# Redesigning a nanobody against a Paracoccus HTH domain-containing protein

The target was an HTH domain-containing protein from Paracoccus, or possibly one domain of it.

Target sequence: MPYEPNGPGWKRGATSADAAAKIAPRAETLRQMALDALRAAGEPMTADEIAARLRMDRLSIRPRISELKSAGRVVDSGQRGKTQAGKNAVRWRIAGAGGANHG

Starting nanobody, numbered sequentially rather than by an antibody scheme: QVQLQESGGGLVQAGGSLRLSCAASGTTFSIDDMGWYRQAPGKERELVAGISRGGRTNYADSVKSRFTISRDNAKNTVYLQMNSLKPEDTAVYYCAADTDTDDYTPYWGQGTQVTVSS

Predicted starting complex, target first:
Amino acid sequence: MPYEPNGPGWKRGATSADAAAKIAPRAETLRQMALDALRAAGEPMTADEIAARLRMDRLSIRPRISELKSAGRVVDSGQRGKTQAGKNAVRWRIAGAGGANHG
Amino acid sequence: QVQLQESGGGLVQAGGSLRLSCAASGTTFSIDDMGWYRQAPGKERELVAGISRGGRTNYADSVKSRFTISRDNAKNTVYLQMNSLKPEDTAVYYCAADTDTDDYTPYWGQGTQVTVSS
């Protein structure tokens, strides 16, 4: 599906003018995107579910969730979901009722 | 719990090669995904290459065809063969591992410096 903007294998703006805009997001931005995804879903999610919603590789997002956990921004919800490989994993929720919006 | 020991970093001229190794120890838990990440000065820590327990690999676009990840499951060791090195590959390289019985947040090594001179 070469024209699908957010599908698997799709590449955003491959023209020379767009090359500079394709810089990988900074970790701070990725942490905020993960928090935003949790807020938008309205339910706890595994790191891999978050990655899927963001259309990002699980191995790029898992470290961001680990950082958010260490900072107290996300906590184990008590629920379990699935990794991409179908294994049980913690579903994370934002700490507190409506907690901090930025990392 | 899990301890990750990286080795193989160093200084190399552009066009050269290095092989990084990382052994996981300190647990009876099964190691699931393993990977290499890197962090250059002023940049984020980013995925370089990952490998599943079953051997499926994933690479950052910037290193495809030049880097090869592999693992020895019996030794819980992951390797990164780095060929055709470029100055932009200069970074601290971190090994990471996930376990089946954990929350699937990675355990990290201490990092090993790779410096590629032009």

All structures and changes in binding described here were predicted by computation, not measured.

## 1. D32R + D33E + D103S

The design D32R + D33E + D103S was predicted to bind worse than the starting nanobody, which served as the template. In the template, D33 of CDR1 formed salt bridges with target R58 and R62 and rested against L59. D103 of CDR3 paired with target K69 and lay against W92, while D32 of CDR1 had no steady partner. The variant could not be placed reliably on the target, and the effects of its substitutions could not be separated.

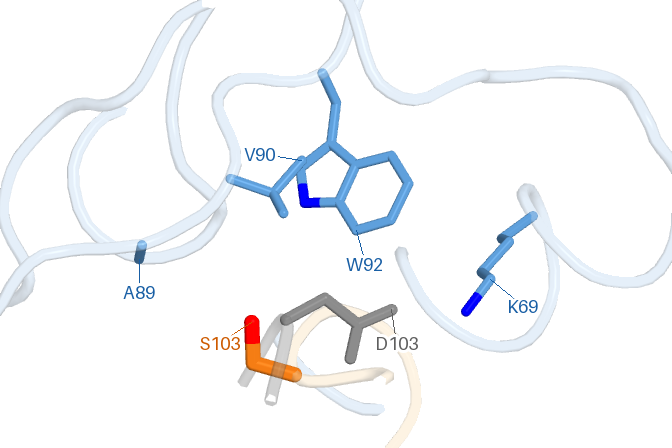
D103S overlaid on the template's pose near target K69, V90 and W92, with the old side chain gray, the new one orange and target residues blue. Dashes in these pictures mark polar contacts in a single prediction; some don't hold up in repeat predictions, and the text doesn't count them.

## 2. D32V

The calculation disfavored D32V. Valine removed a negative charge from CDR1, and the model gave no dependable binding arrangement. Because binder D32 made no steady target contact in the template, the contacts did not explain the loss.

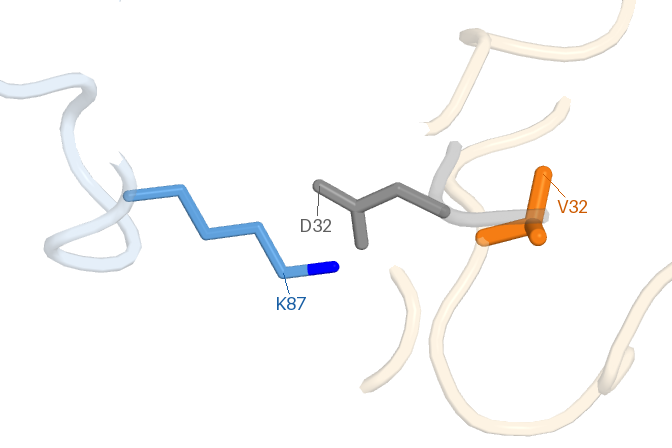
D32V shown with target K87.

## 3. D32E + R53Y + T105P

Predicted affinity was lower for D32E + R53Y + T105P. In the template, R53 of CDR2 sat close to the like charge of target K87, and T105 of CDR3 leaned on target S66. Tyrosine might have relieved the repulsion, whereas proline restricts the backbone and might have distorted CDR3. With the variant's position uncertain, neither idea could be checked.

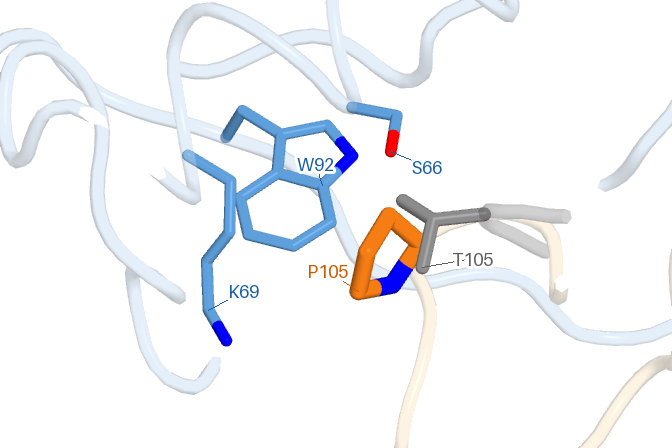
T105P shown with target S66, K69 and W92.

## 4. D33S

D33S was predicted to bind worse than the template and had no well-defined pose. Serine is small and polar, but it lacks the charge with which aspartate engaged target R58 and R62. Losing those salt bridges was the likely cost.

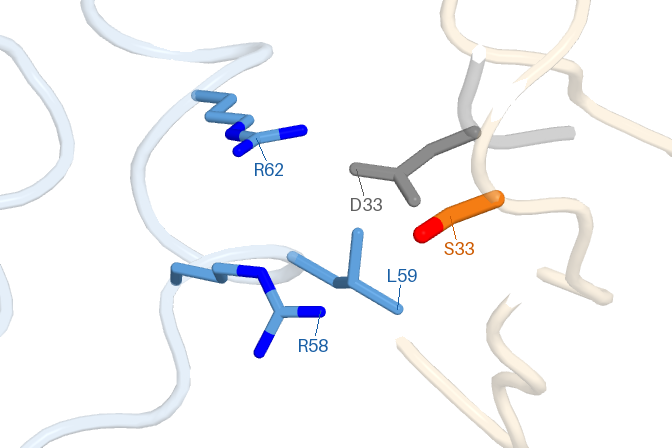
D33S shown with target R58, L59 and R62.

## 5. D32E + D98T + T105P

The combination D32E + D98T + T105P was disfavored by the calculation. D98 of CDR3 had shared target R62 with binder D33, forming a salt bridge that neutral threonine cannot make. That loss may have mattered, but so may the longer acid at binder position 32 or the proline facing target S66. No reliable complex emerged to distinguish them.

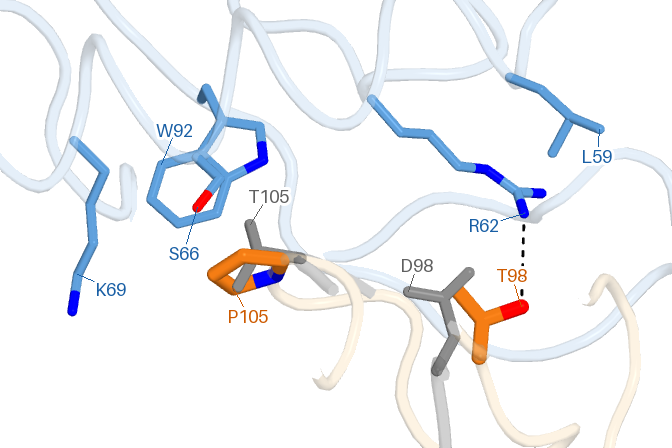
T105P and D98T shown with target L59, R62, S66, K69 and W92.

## 6. D32Q + D103F + P106I

With D32Q + D103F + P106I, predicted affinity fell below that of the template. Phenylalanine could in principle lie against target W92, but could not replace the salt bridge to K69. Isoleucine replaced a CDR3 proline that had nestled against target R62 and P63. The new contacts remained unresolved, and no single substitution could be blamed.

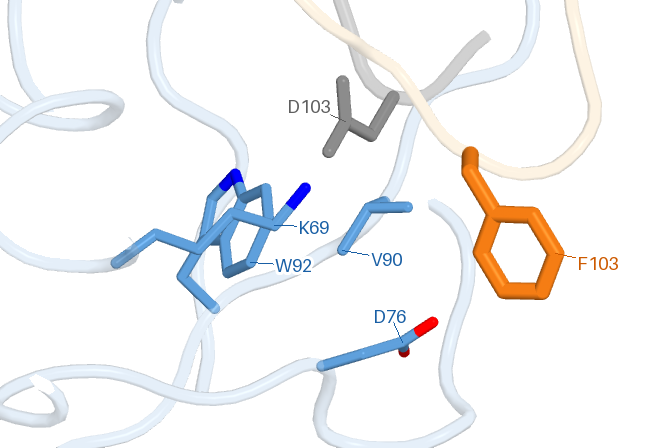
D103F overlaid on the template's pose near target K69, D76, V90 and W92.

## 7. D33M

The single substitution D33M was predicted to weaken binding, so the starting nanobody remained the template. Methionine might suit the hydrophobic target L59, but it offers no charge to R58 or R62, and the variant found no convincing placement. Together with D33S, this suggested that binder position 33 depended on its negative charge.

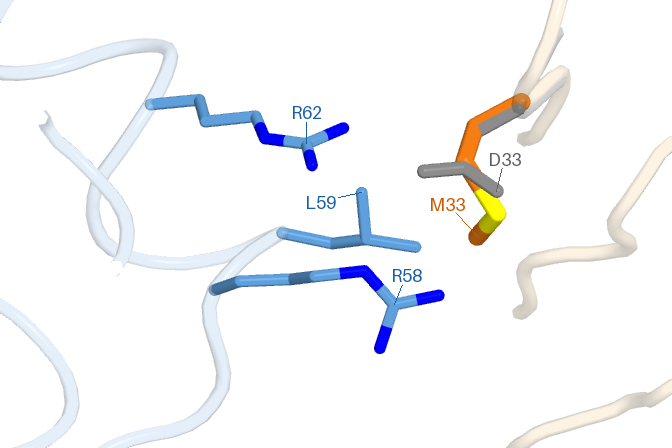
D33M overlaid on the template's pose near target R58, L59 and R62.

## 8. D102V

D102V was predicted to bind far better and became the template. The CDR3 aspartate had lacked a steady target contact. Valine lay against target V90, and the two residues formed a hydrogen bond between their backbones. V90 belongs to a strand, and valine favors an extended backbone, so the substitution plausibly helped CDR3 align with that strand while adding a hydrophobic contact.

The nanobody also shifted and brought more of CDR1 into play. Binder S30 gained a backbone hydrogen bond to target K87, while binder D32 formed a salt bridge with that lysine and touched target A85.

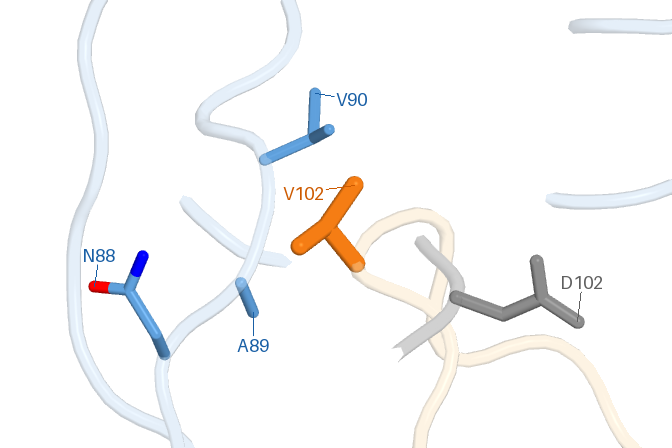
D102V shown with target N88, A89 and V90.

## 9. G50R + D103N + T105R

Added to the D102V template, G50R + D103N + T105R was strongly disfavored by the calculation. G50 of CDR2 had only grazed target L59, binder D103 had paired with target K69, and binder T105 had met target S66. Adding two bulky cations and removing an acid probably suited this basic surface poorly, although there was no trustworthy pose to confirm it.

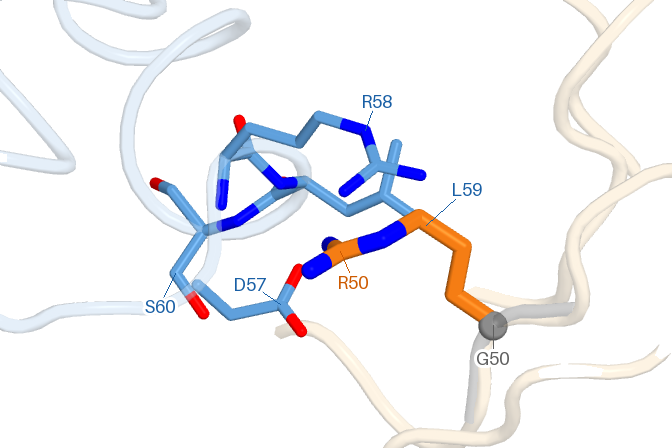
G50R overlaid on the template's pose near target D57, R58, L59 and S60.

## 10. T105A

Predicted affinity was much lower with T105A. Threonine had sat against target S66, which the shorter alanine scarcely reached. The nanobody moved, losing the packing of its V102 against target V90 and of its P106 against target P63. In this template, T105 therefore seemed to help position the neighboring parts of CDR3.

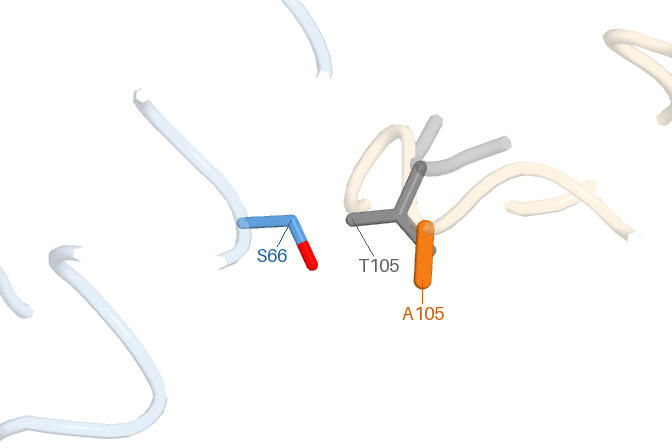
T105A shown with target S66.

## 11. R53Q + T105A + P106T

The calculation favored R53Q + T105A + P106T, and all three substitutions joined D102V in the template. Neutral Q53 formed a hydrogen bond with target K87, where arginine had presented a like charge. Binder A105 again only brushed target S66, but T106 made a backbone hydrogen bond to that serine and kept the contact with target P63.

Elsewhere, binder D32 and D100 gained salt bridges with target R62 and K87, respectively, and framework E44 settled against target R26. Binder S30 lost its hydrogen bond to target K87, and binder D32 and Y37 lost their packing against target A85 and L59, respectively.

Since T105A alone had been strongly disfavored, one or both of its companions apparently compensated for it. A substitution's effect can depend on the sequence around it.

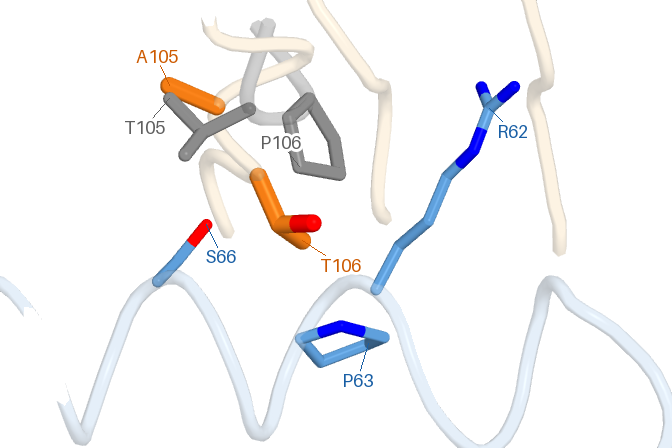
P106T and T105A shown with target R62, P63 and S66.

## 12. D103Y

D103Y was predicted to bind far worse than the updated template. The aspartate had still paired with target K69 beside W92. Tyrosine exchanged that charge for a large aromatic ring, and the model no longer settled on a clear complex. Either the lost salt bridge or the added bulk could have been responsible.

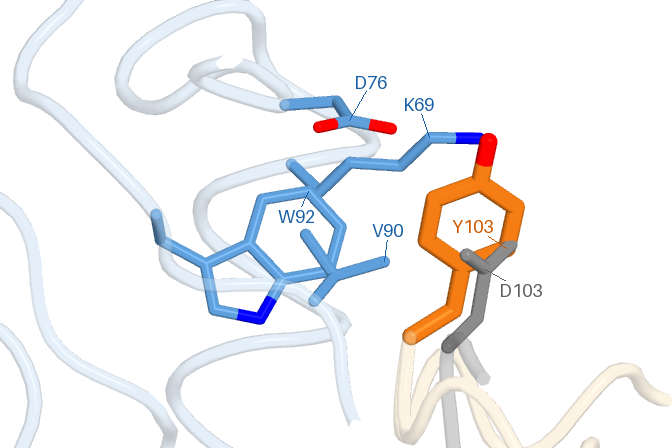
D103Y shown with target K69, D76, V90 and W92.

## 13. D103M

For D103M, predicted affinity dropped sharply, and the binding geometry was uncertain. Methionine is slimmer and more flexible than tyrosine, yet equally unable to form a salt bridge with target K69. The two results suggested that hydrophobic surface near target W92 was no substitute for the charge pair.

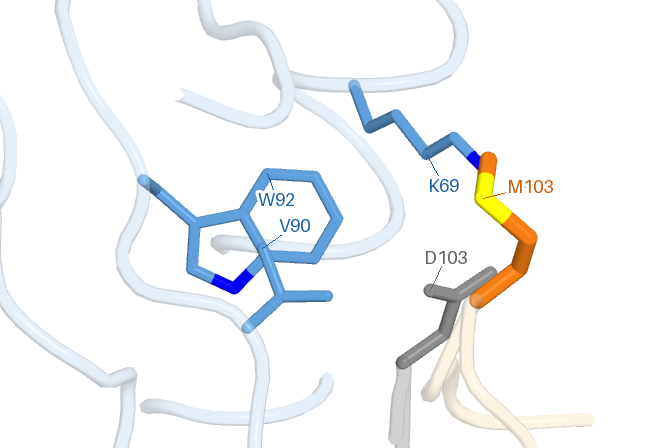
D103M overlaid on the template's pose near target K69, V90 and W92.

## 14. Y59K + D100P + D103E

The calculation strongly disfavored Y59K + D100P + D103E. Binder Y59, in CDR2, had no steady target contact. Proline removed the CDR3 acid that paired with target K87, while glutamate kept the charge facing target K69 but lengthened the side chain. Without a dependable structure or a test of D103E alone, it remained unknown whether glutamate was tolerated.

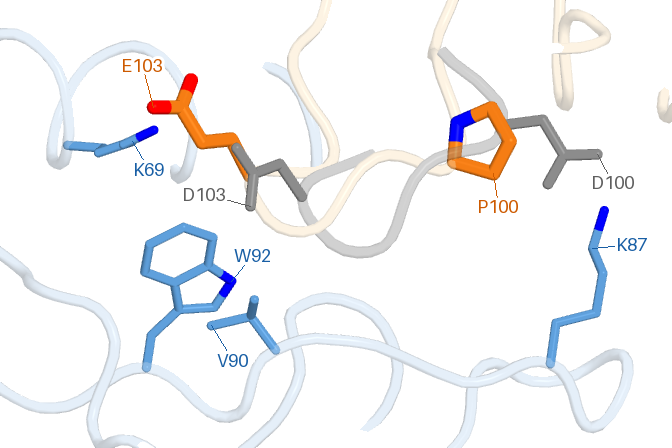
D103E and D100P overlaid on the template's pose near target K69, K87, V90 and W92.

## 15. F29V

F29V raised the predicted affinity and was carried into the template. Neither phenylalanine nor valine at this CDR1 position contacted the target steadily, and the only change noted elsewhere was that binder Y104 no longer lay against target K87. The contacts did not account for the gain, though an indirect effect on loop shape was possible.

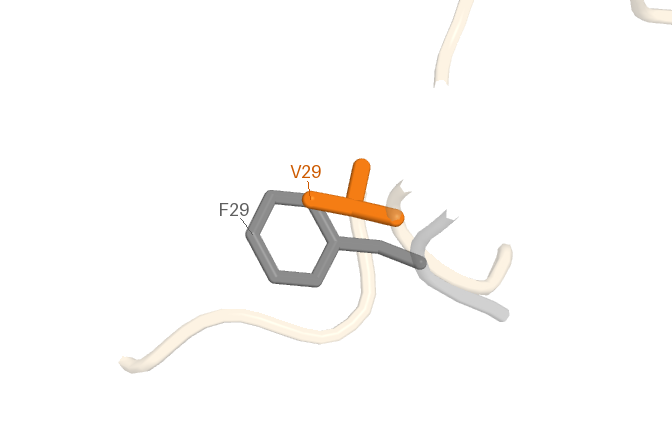
F29V, with no target residue near enough to be drawn.

## 16. R56S + Y104D + T106L

The design R56S + Y104D + T106L was predicted to bind far worse. Position 56 of CDR2 had no steady target contact before or after. Binder Y104 had fitted against target R62, T83 and A89 and hydrogen-bonded to the backbone of N88. The smaller D104 instead touched target A47 and formed hydrogen bonds with its backbone and with target W92. Binder L106 met target L59, whereas threonine had engaged P63 and S66.

In the shifted complex, framework Y37 reached target P63, and framework E44 left target P25 to touch A27 and pair with R31. Binder D32 and D33 both lost their salt bridges to target R62. The new contacts apparently did not repay the losses around that arginine.

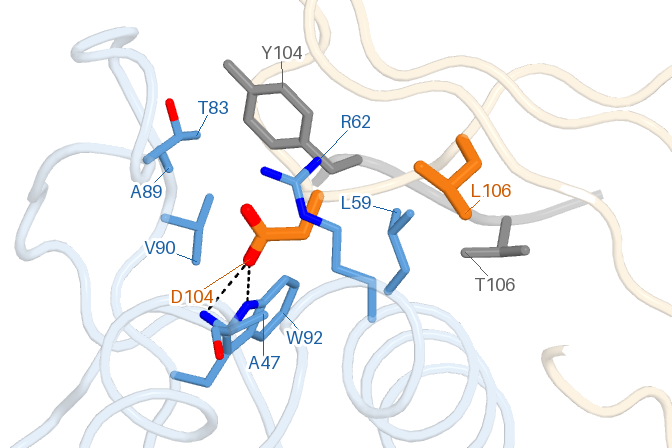
Y104D and T106L shown with target A47, L59, R62, T83, A89 and W92.

## The best design and what the target favors

The best design was design 15, carrying F29V + R53Q + D102V + T105A + P106T. It was predicted to bind far better than the starting nanobody, and its interface was modelled with confidence.

Final sequence: QVQLQESGGGLVQAGGSLRLSCAASGTTVSIDDMGWYRQAPGKERELVAGISQGGRTNYADSVKSRFTISRDNAKNTVYLQMNSLKPEDTAVYYCAADTDTVDYATYWGQGTQVTVSS

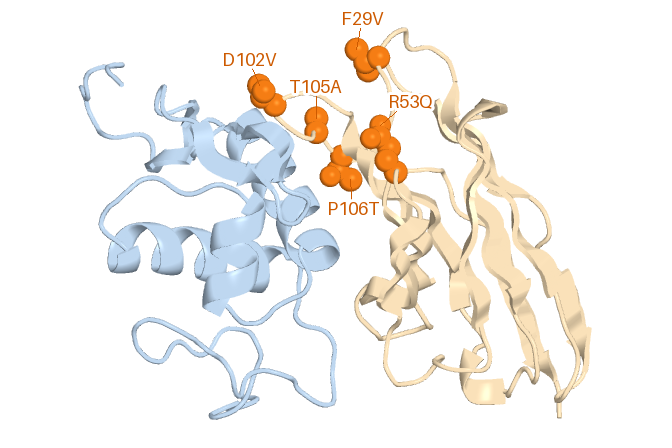
The whole final complex, with the target pale blue, the binder pale orange and side chains that differ from the start as orange spheres.

The predictions favored acidic binder residues facing the target's basic side chains: D33 with R58 and R62, D98 with R62, D32 with R62 and K87, D100 with K87, and D103 with K69. Single substitutions supported keeping aspartate at binder positions 32, 33 and 103. A neutral hydrogen-bonding residue at 53 appeared to suit target K87, though it was tested only in combination.

The clearest predicted gain came from a small, branched hydrophobic residue at binder position 102, against the target strand at V90. Nearby, the favored design kept aromatic Y104 against target R62, T83 and A89, and placed T106 at target P63 and S66. Binder Y37, L47 and N58 held the target's D57 and L59 region, E44 met target A24 to R26, and W108 met target P63, but none of these was varied.

The predictions argued against replacing D33 or D103 with uncharged residues and against shortening T105 on its own. Less certainly, because those substitutions came in groups, they also disfavored adding arginines at the interface and giving up the ring of Y104.